# Side-chain swaps in a minibinder against a DUF2693 domain-containing protein

The target was a DUF2693 domain-containing protein.

Target sequence: MKNTDKKNVFTLAWQFARQTGLSFSECLKKAWANIKLKSKMSTQIVRFYFQKVDGSTREAWGTLRPDLLPPTQHNRKSNDTVQVYFDTECHEYRCFKKFNLVNIA

Starting binder sequence: MTHEELFEELLEIEDIKELFEKLIEVVEEEGNEKLVEKYKEAYKEAEDFDDFVAFVLIHGMDEAPNSEFARILIKVL

Here is the predicted structure of the unmutated complex.
């Protein structure tokens, strides 16, 4: 695993652990799912699921593939806690909290 | 084998099958049958080398969080 990817996975896992109190292995699993999702979205449209604030699960078809992104940026950038993606079904940028990621299909 | 020898051997592995076979050899010698089972599951499910490494680290943290073996894997992999 690349050192930068390993640092990113562990950094994100510690952020989850501080916020949730879950075991570090559970936090590491969620962190890896997020890193893997971002990597996959850079090259393809990915079907994935995340939990909304109201507790319901949303199915998303998201991408960060440069050739599918609109030429202008009118959306929020991803940060430590939020992942932004382009939703190909809605044709707009959407986001979710990283620790709310449920799974990648 | 010593943990330093394990460290040196793992540094050169970039192949899923080679890494899996080495890890299974070590964990079987230590007698951790639960971890053997988890590594076999990871070998079946992993999509690529990095995915396999992540599962190996996750299962090691789950089954043996304070072990020297787990710490070596985190450092090397």
């Amino acid at each position: 695993m690349k050192n930068t990817d390993k640092k990113n996975v562990f950094t994100l896992a510690w952020q989850f652990a501080r916020q949730t109190g879950l075991s570090f292995s559970e936090c590491l699993k969620k962190a890896w799912a997020n890193i893997k999702l971002k990597s996959k979205m850079s090259t393809q449209i990915v079907r994935f699921y995340f939990q909304k604030v109201d507790g319901s699960t949303r199915e998303a078809w998201g991408t960060l593939r440069p050739d599918l992104l609109p030429p202008t940026q009118h959306n929020r950038k991803s940060n430590d806690t939020v992942q932004v993606y382009f939703d190909t079904e809605c044709h707009e940028y959407r986001c979710f909290k990283k620790f709310n990621l449920v799974n990648i299909a | 084998m010593t943990h330093e020898e394990l460290f040196e051997e793992l540094l050169e592995i970039e192949d899923i099958k080679e890494l899996f076979e080495k890890l299974i050899e070590v964990v079987e010698e230590e007698g951790n049958e639960k971890l053997v089972e988890k590594y076999k599951e990871a070998y079946k499910e992993a999509e690529d080398f990095d995915d396999f490494v992540a599962f190996v680290l996750i299962h090691g943290m789950d089954e043996a969080p304070n072990s020297e073996f787990a710490r070596i894997l985190i450092k090397v992999l």

Every structure and effect on binding reported here came from computation rather than experiment.

## Trial 1

The swap p.Ala54Met raised the binder's predicted affinity. In binder helix 4, Ala54 had touched only target Trp32, whereas methionine also reached target Met1 and Leu28. Binder Met61 gained contacts with target Phe10 and Leu28, although the binder's C-terminal end lost backbone hydrogen bonds. The longer, flexible side chain probably filled this hydrophobic surface better. The variant became the parent sequence, the basis for further swaps.

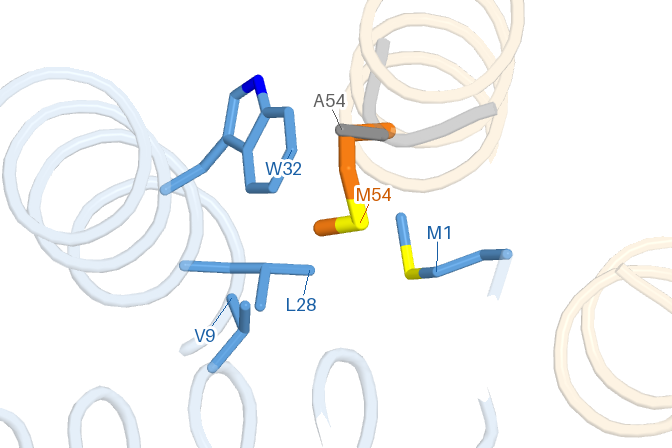
The swap p.Ala54Met, with the old side chain in gray, the new one in orange, and target Met1, Val9, Leu28 and Trp32 in blue. The close-ups each come from a single predicted structure, whose polar contacts are dashed; the discussion ignores those that don't recur across predictions.

## Trial 2

Placed in the parent sequence, p.Glu47Asp, p.Asp50Trp, p.Asp51Glu and p.Ile58Phe seemed highly unfavorable to predicted binding. Binder Glu47 and Asp51 had formed salt bridges with target Lys40 and Lys36, while Asp50 and Ile58 had rested against the target. The variant could not be placed reliably, so altered acid reach and added aromatic bulk remained only possible causes. It was discarded.

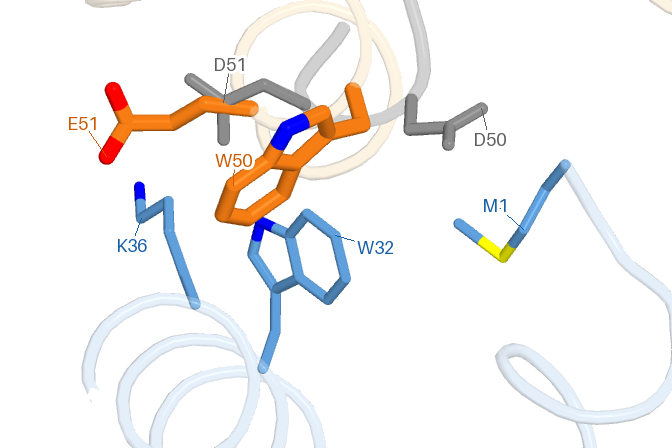
The swaps p.Asp50Trp and p.Asp51Glu, overlaid on the earlier pose beside target Met1, Trp32 and Lys36.

## Trial 3

Together, p.Glu8Leu, p.Val53Thr, p.Phe55Leu and p.Asn66Pro were predicted to favor complex formation. None of the new side chains, in helices 1, 4 and 5, touched the target consistently. The binder shifted, however, bringing its His3 against target Phe10 and Phe24 and its Glu4 against target Lys7, while its Asp50 left target Met1 and the like-charged target Asp5. The benefit thus appeared indirect and could not be assigned to one swap. All four entered the parent sequence.

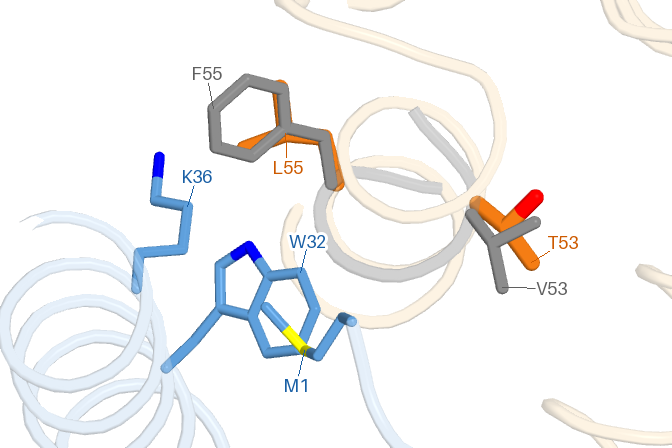
The swaps p.Phe55Leu and p.Val53Thr, with target Met1, Trp32 and Lys36.

## Trial 4

In the model, p.Ile72Val rendered the binder much less potent at binding. Ile72, in binder helix 5, had made no lasting target contact, and the variant had no reliable placement. Contacts did not explain the loss, though the smaller side chain may have loosened the binder's own packing. Isoleucine was retained.

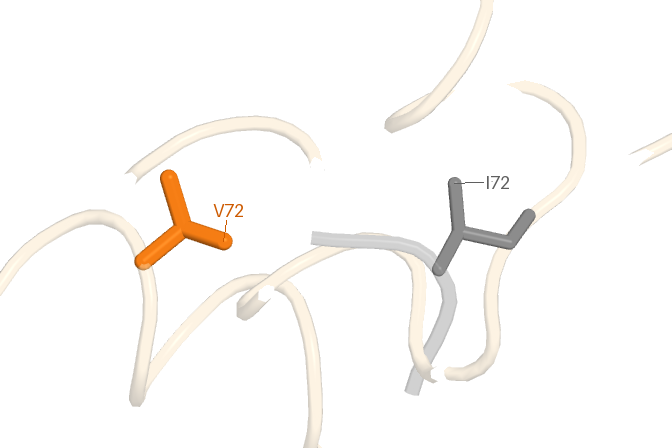
The swap p.Ile72Val, overlaid on the earlier pose, with no target residue close enough to draw.

## Trial 5

The swap p.His3Phe was computed to be roughly affinity-neutral. Both rings lay against target Phe10 and Phe24, suggesting that either flat side chain suited this aromatic patch. The parent sequence kept histidine.

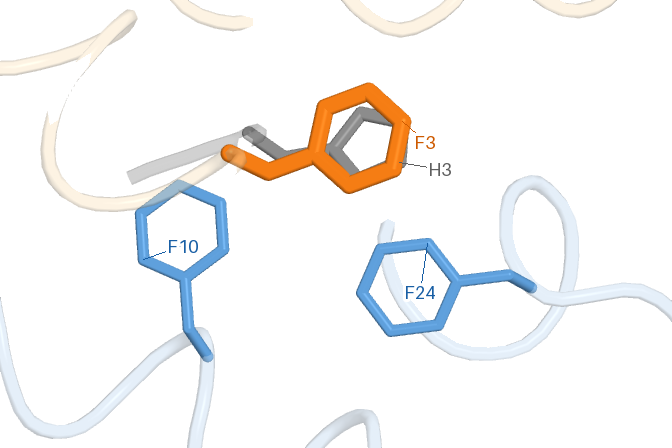
The swap p.His3Phe, with target Phe10 and Phe24.

## Trial 6

Against the parent sequence, the variant carrying p.Glu4Arg, p.Phe7Arg, p.Asp50Glu and p.Asp51Leu was predicted to bind far more weakly. Binder Glu4 and Phe7 had adjoined target Lys7 and Lys6, where arginines might be repelled. Binder Asp50 had paired with target Lys6, and leucine could not reproduce the polar bonds from binder Asp51 to target Trp32 and Lys36. No dependable complex emerged to test these explanations, and the swaps were dropped.

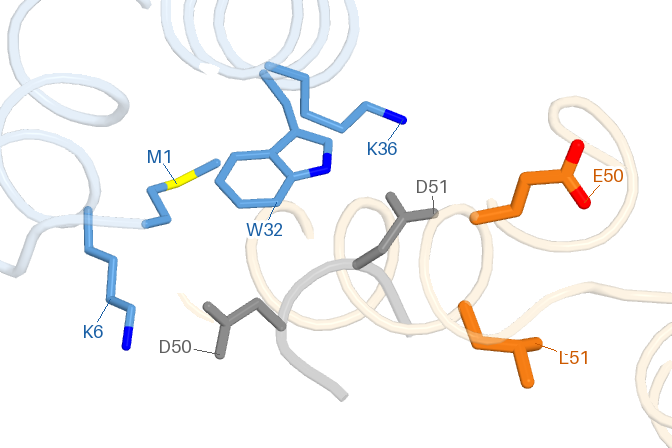
The swaps p.Asp50Glu and p.Asp51Leu, overlaid on the earlier pose beside target Met1, Lys6, Trp32 and Lys36.

## Trial 7

Combining p.Glu4Ala, p.Val27Ala, p.Glu30Phe and p.Met61Val sharply lowered predicted affinity. Binder position 4 lost target Lys7, and position 61 lost target Phe24. Positions 27 and 30, in binder helix 2, stayed off the interface. Shortening the contacting side chains plausibly contributed, and none of the swaps was kept.

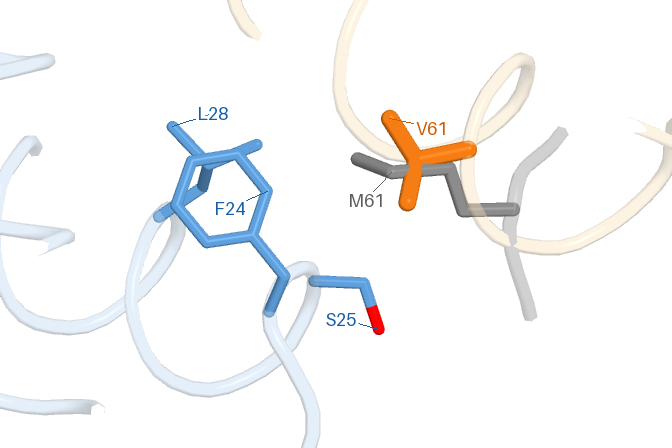
The swap p.Met61Val, with target Phe24, Ser25 and Leu28.

## Trial 8

The set p.Glu4Met, p.Leu11Trp, p.Ile58Glu and p.Met61Val appeared very unfavorable to modelled binding. In a shifted pose, binder Trp11 met target Lys6 and binder Glu58 made a backbone hydrogen bond to target Ser25. However, binder positions 3 and 4 lost their hold on target Phe10 and its neighbors. The new contacts apparently did not compensate, and the parent sequence stood.

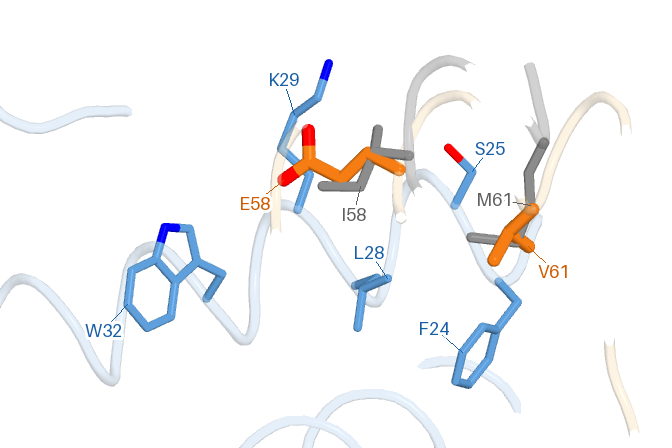
The swaps p.Ile58Glu and p.Met61Val, with target Phe24, Ser25, Leu28, Lys29 and Trp32.

## Trial 9

Alone, p.Met61Val was expected to disfavor complex formation strongly. Methionine had extended from binder helix 4 onto target Phe24 and Ser25, which valine only grazed, and binder Met54 lost target Leu28. The short, branched valine probably lacked the necessary reach. This swap, which was not kept, may also have explained much of the loss in trials 7 and 8.

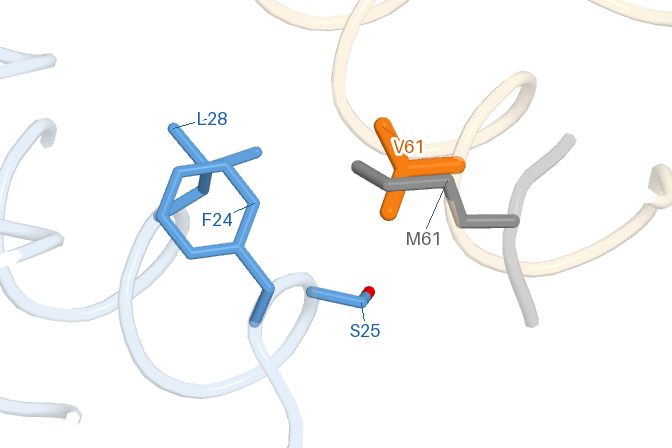
The swap p.Met61Val beside target Phe24, Ser25 and Leu28.

## Trial 10

The swaps p.His3Ile, p.Leu11Tyr, p.Met54His and p.Met61Phe made the design a far less potent binder in the prediction. Binder Ile3 lost the aromatic patch, and the more polar His54 kept target Trp32 but exchanged target Phe10 and Leu28 for Val9. Binder Tyr11 reached target Lys6, and binder Phe61 lay on target Phe24 and Leu28. Poorer coverage of target Phe10 may have outweighed these contacts, and the variant was set aside.

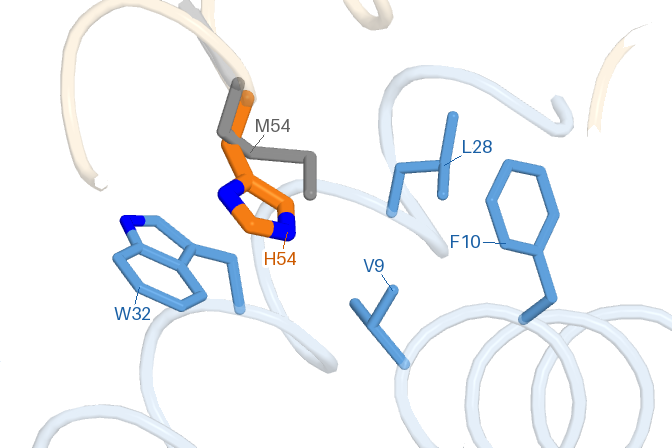
The swap p.Met54His, with target Val9, Phe10, Leu28 and Trp32.

## Trial 11

The prediction classed p.Phe7Ile as strongly affinity-reducing. Phenylalanine had spanned target Lys6 and Phe10, whereas isoleucine reached only the latter. Binder His3 and Glu4 also lost contacts, suggesting that the broad ring helped to seat helix 1 in a way that hydrophobicity alone could not. Phenylalanine was retained.

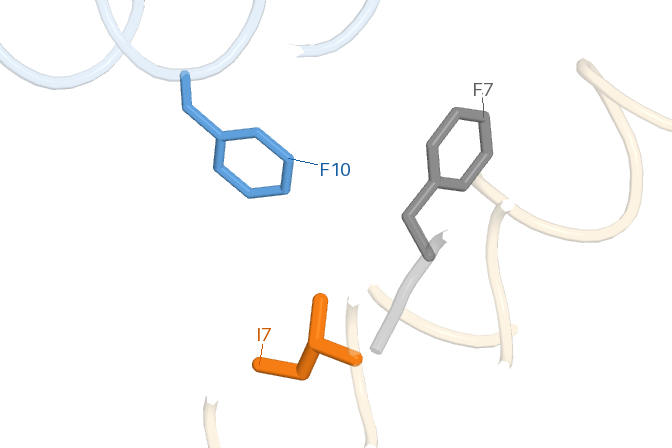
The swap p.Phe7Ile beside target Phe10, with the old binder overlaid on the new pose.

## Trial 12

Relative to the parent sequence, p.Phe52Lys gave far weaker predicted binding. Although in binder helix 4, Phe52 had made no persistent target contact, and the variant yielded no trustworthy complex. Interface contacts offered no explanation, but a charge in place of a hydrophobic ring may have disturbed the binder's fold. The swap was dropped.

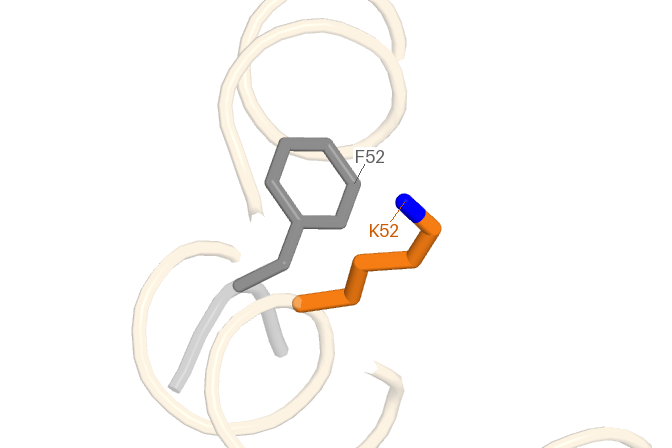
The swap p.Phe52Lys, with no target residue near enough to show.

## Trial 13

Introducing p.His3Phe, p.Leu23Gly, p.Val36Ala and p.Thr53Val greatly lowered computed affinity. Binder Phe3 only brushed target Phe10, and binder Glu4, Phe7 and Leu57 all lost contacts. Because p.His3Phe alone had been about neutral, the other swaps, all off the interface, were probably involved, perhaps by removing internal packing from helices 2 and 3. The parent sequence was unchanged.

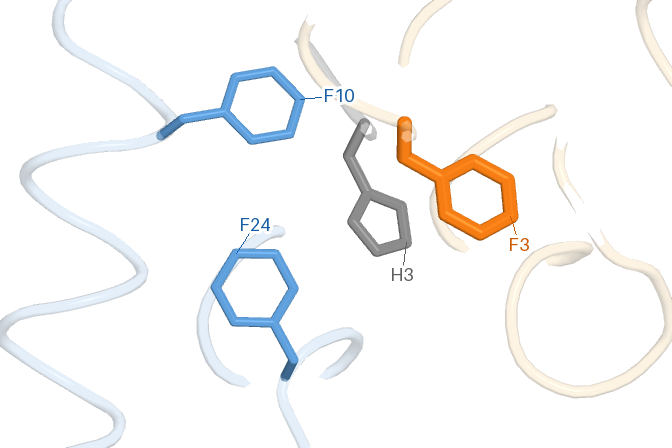
The swap p.His3Phe beside target Phe10 and Phe24.

## Trial 14

In the parent sequence, p.Glu4Pro, p.Leu57Ile, p.Ile58Glu and p.Met61Gln seemed severely unfavorable to predicted binding. The binder adopted a different pose, against target Lys52, Val53 and Tyr93 to Cys95, with its Glu58 near the like-charged target Asp54. Polar replacements at binder positions 58 and 61, and a proline in helix 1, may have spoiled the match to the original site. None was carried forward.

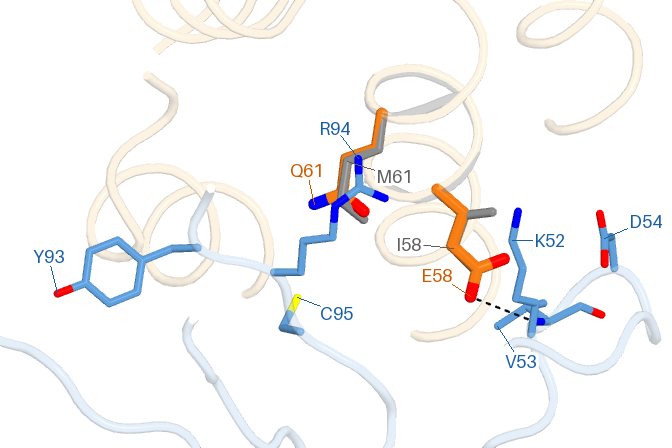
The swaps p.Ile58Glu and p.Met61Gln, with the old binder overlaid on the new pose beside target Lys52, Val53, Asp54, Tyr93, Arg94 and Cys95.

## Trial 15

According to the model, p.Asp50Gln strongly disfavored complex formation. Glutamine kept the contact with target Trp32 and hydrogen-bonded to the backbone of target Met1, but the salt bridge to target Lys6 disappeared. Binder His3 and Met54 also left target Phe10. The negative charge probably helped to position the binder, and aspartate was retained.

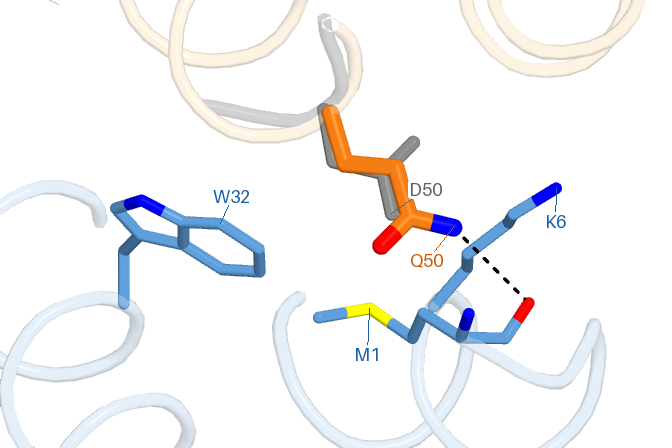
The swap p.Asp50Gln, with target Met1, Lys6 and Trp32.

## Trial 16

The swap p.Leu57Phe left the binder less potent in predicted binding. This helix 4 position still touched target Phe10, but binder His3, Glu4 and Met61 lost target Phe24, Lys7 and Ser25, respectively. The larger ring may have held the surrounding surfaces apart. Leucine stayed in the parent sequence.

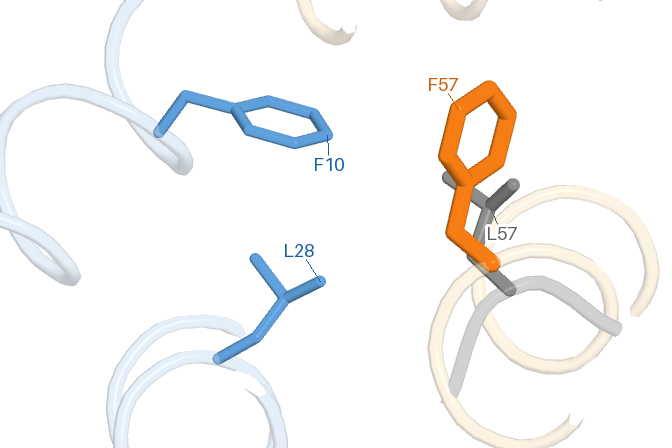
The swap p.Leu57Phe, with target Phe10 and Leu28.

## Trial 17

The combination of p.Glu47Gln, p.Asp50Leu, p.Asp51His and p.Ile58Asp was computed to be severely affinity-reducing. It removed the acids paired with target Lys40, Lys6 and Lys36 and put a charge where isoleucine had met target Leu28 and Lys29. Any of these could have mattered, but no reliable arrangement was obtained. The variant was discarded.

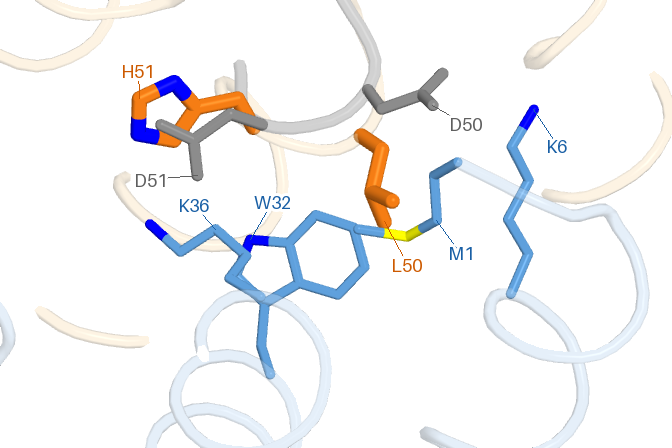
The swaps p.Asp50Leu and p.Asp51His, overlaid on the earlier pose beside target Met1, Lys6, Trp32 and Lys36.

## Trial 18

Compared with the parent sequence, p.Glu47His gave weaker modelled binding. Glutamate in this binder loop had formed a salt bridge with target Lys40, whereas histidine found no stable partner. Loss of the charge pair was the likely cause, and glutamate was retained.

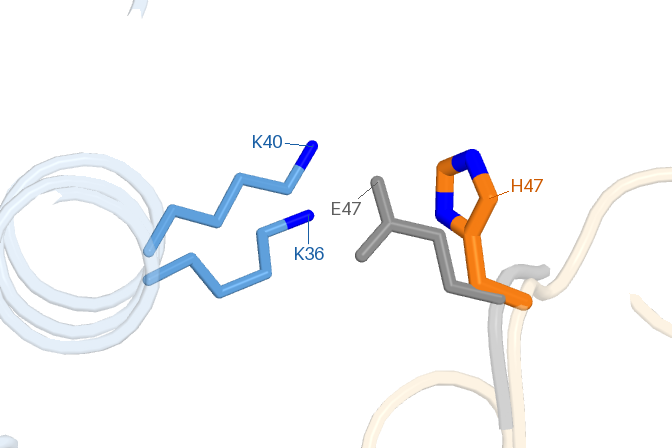
The swap p.Glu47His, with target Lys36 and Lys40.

## The resulting design and the target's preferences

The best design was that of trial 3, carrying p.Glu8Leu, p.Val53Thr, p.Ala54Met, p.Phe55Leu and p.Asn66Pro. It was predicted to bind far better than the starting design, and its interface was modelled with confidence.

Final binder sequence: MTHEELFLELLEIEDIKELFEKLIEVVEEEGNEKLVEKYKEAYKEAEDFDDFTMLVLIHGMDEAPPSEFARILIKVL

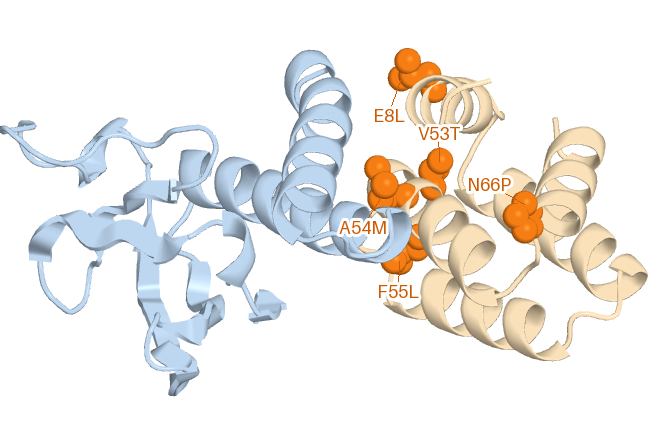
The final complex, with the target in pale blue, the binder in pale orange and the side chains that differ from the start as orange spheres.

The predictions favored a binder whose helix 4 covered target Phe10, Phe24, Leu28 and Trp32 with nonpolar side chains. Methionine was preferred to alanine at binder position 54 and to valine at 61, and leucine to phenylalanine at 57. Binder Ile58 completed this face and Asp62 hydrogen-bonded to target Ser25, though neither was tested alone. In binder helix 1, the predictions favored phenylalanine at position 7 and accepted histidine or phenylalanine at 3, with Glu4 lying against target Lys7 and Phe10.

Around this patch, they favored acids at binder positions 47, 50 and 51, facing target Lys40, Lys6 and Lys36, with single swaps supporting the first two. They disfavored neutralizing those acids, shortening binder Met61 or enlarging binder Leu57. They also disfavored charging binder Phe52 or trimming binder Ile72, residues that probably supported the interface through the binder's own fold.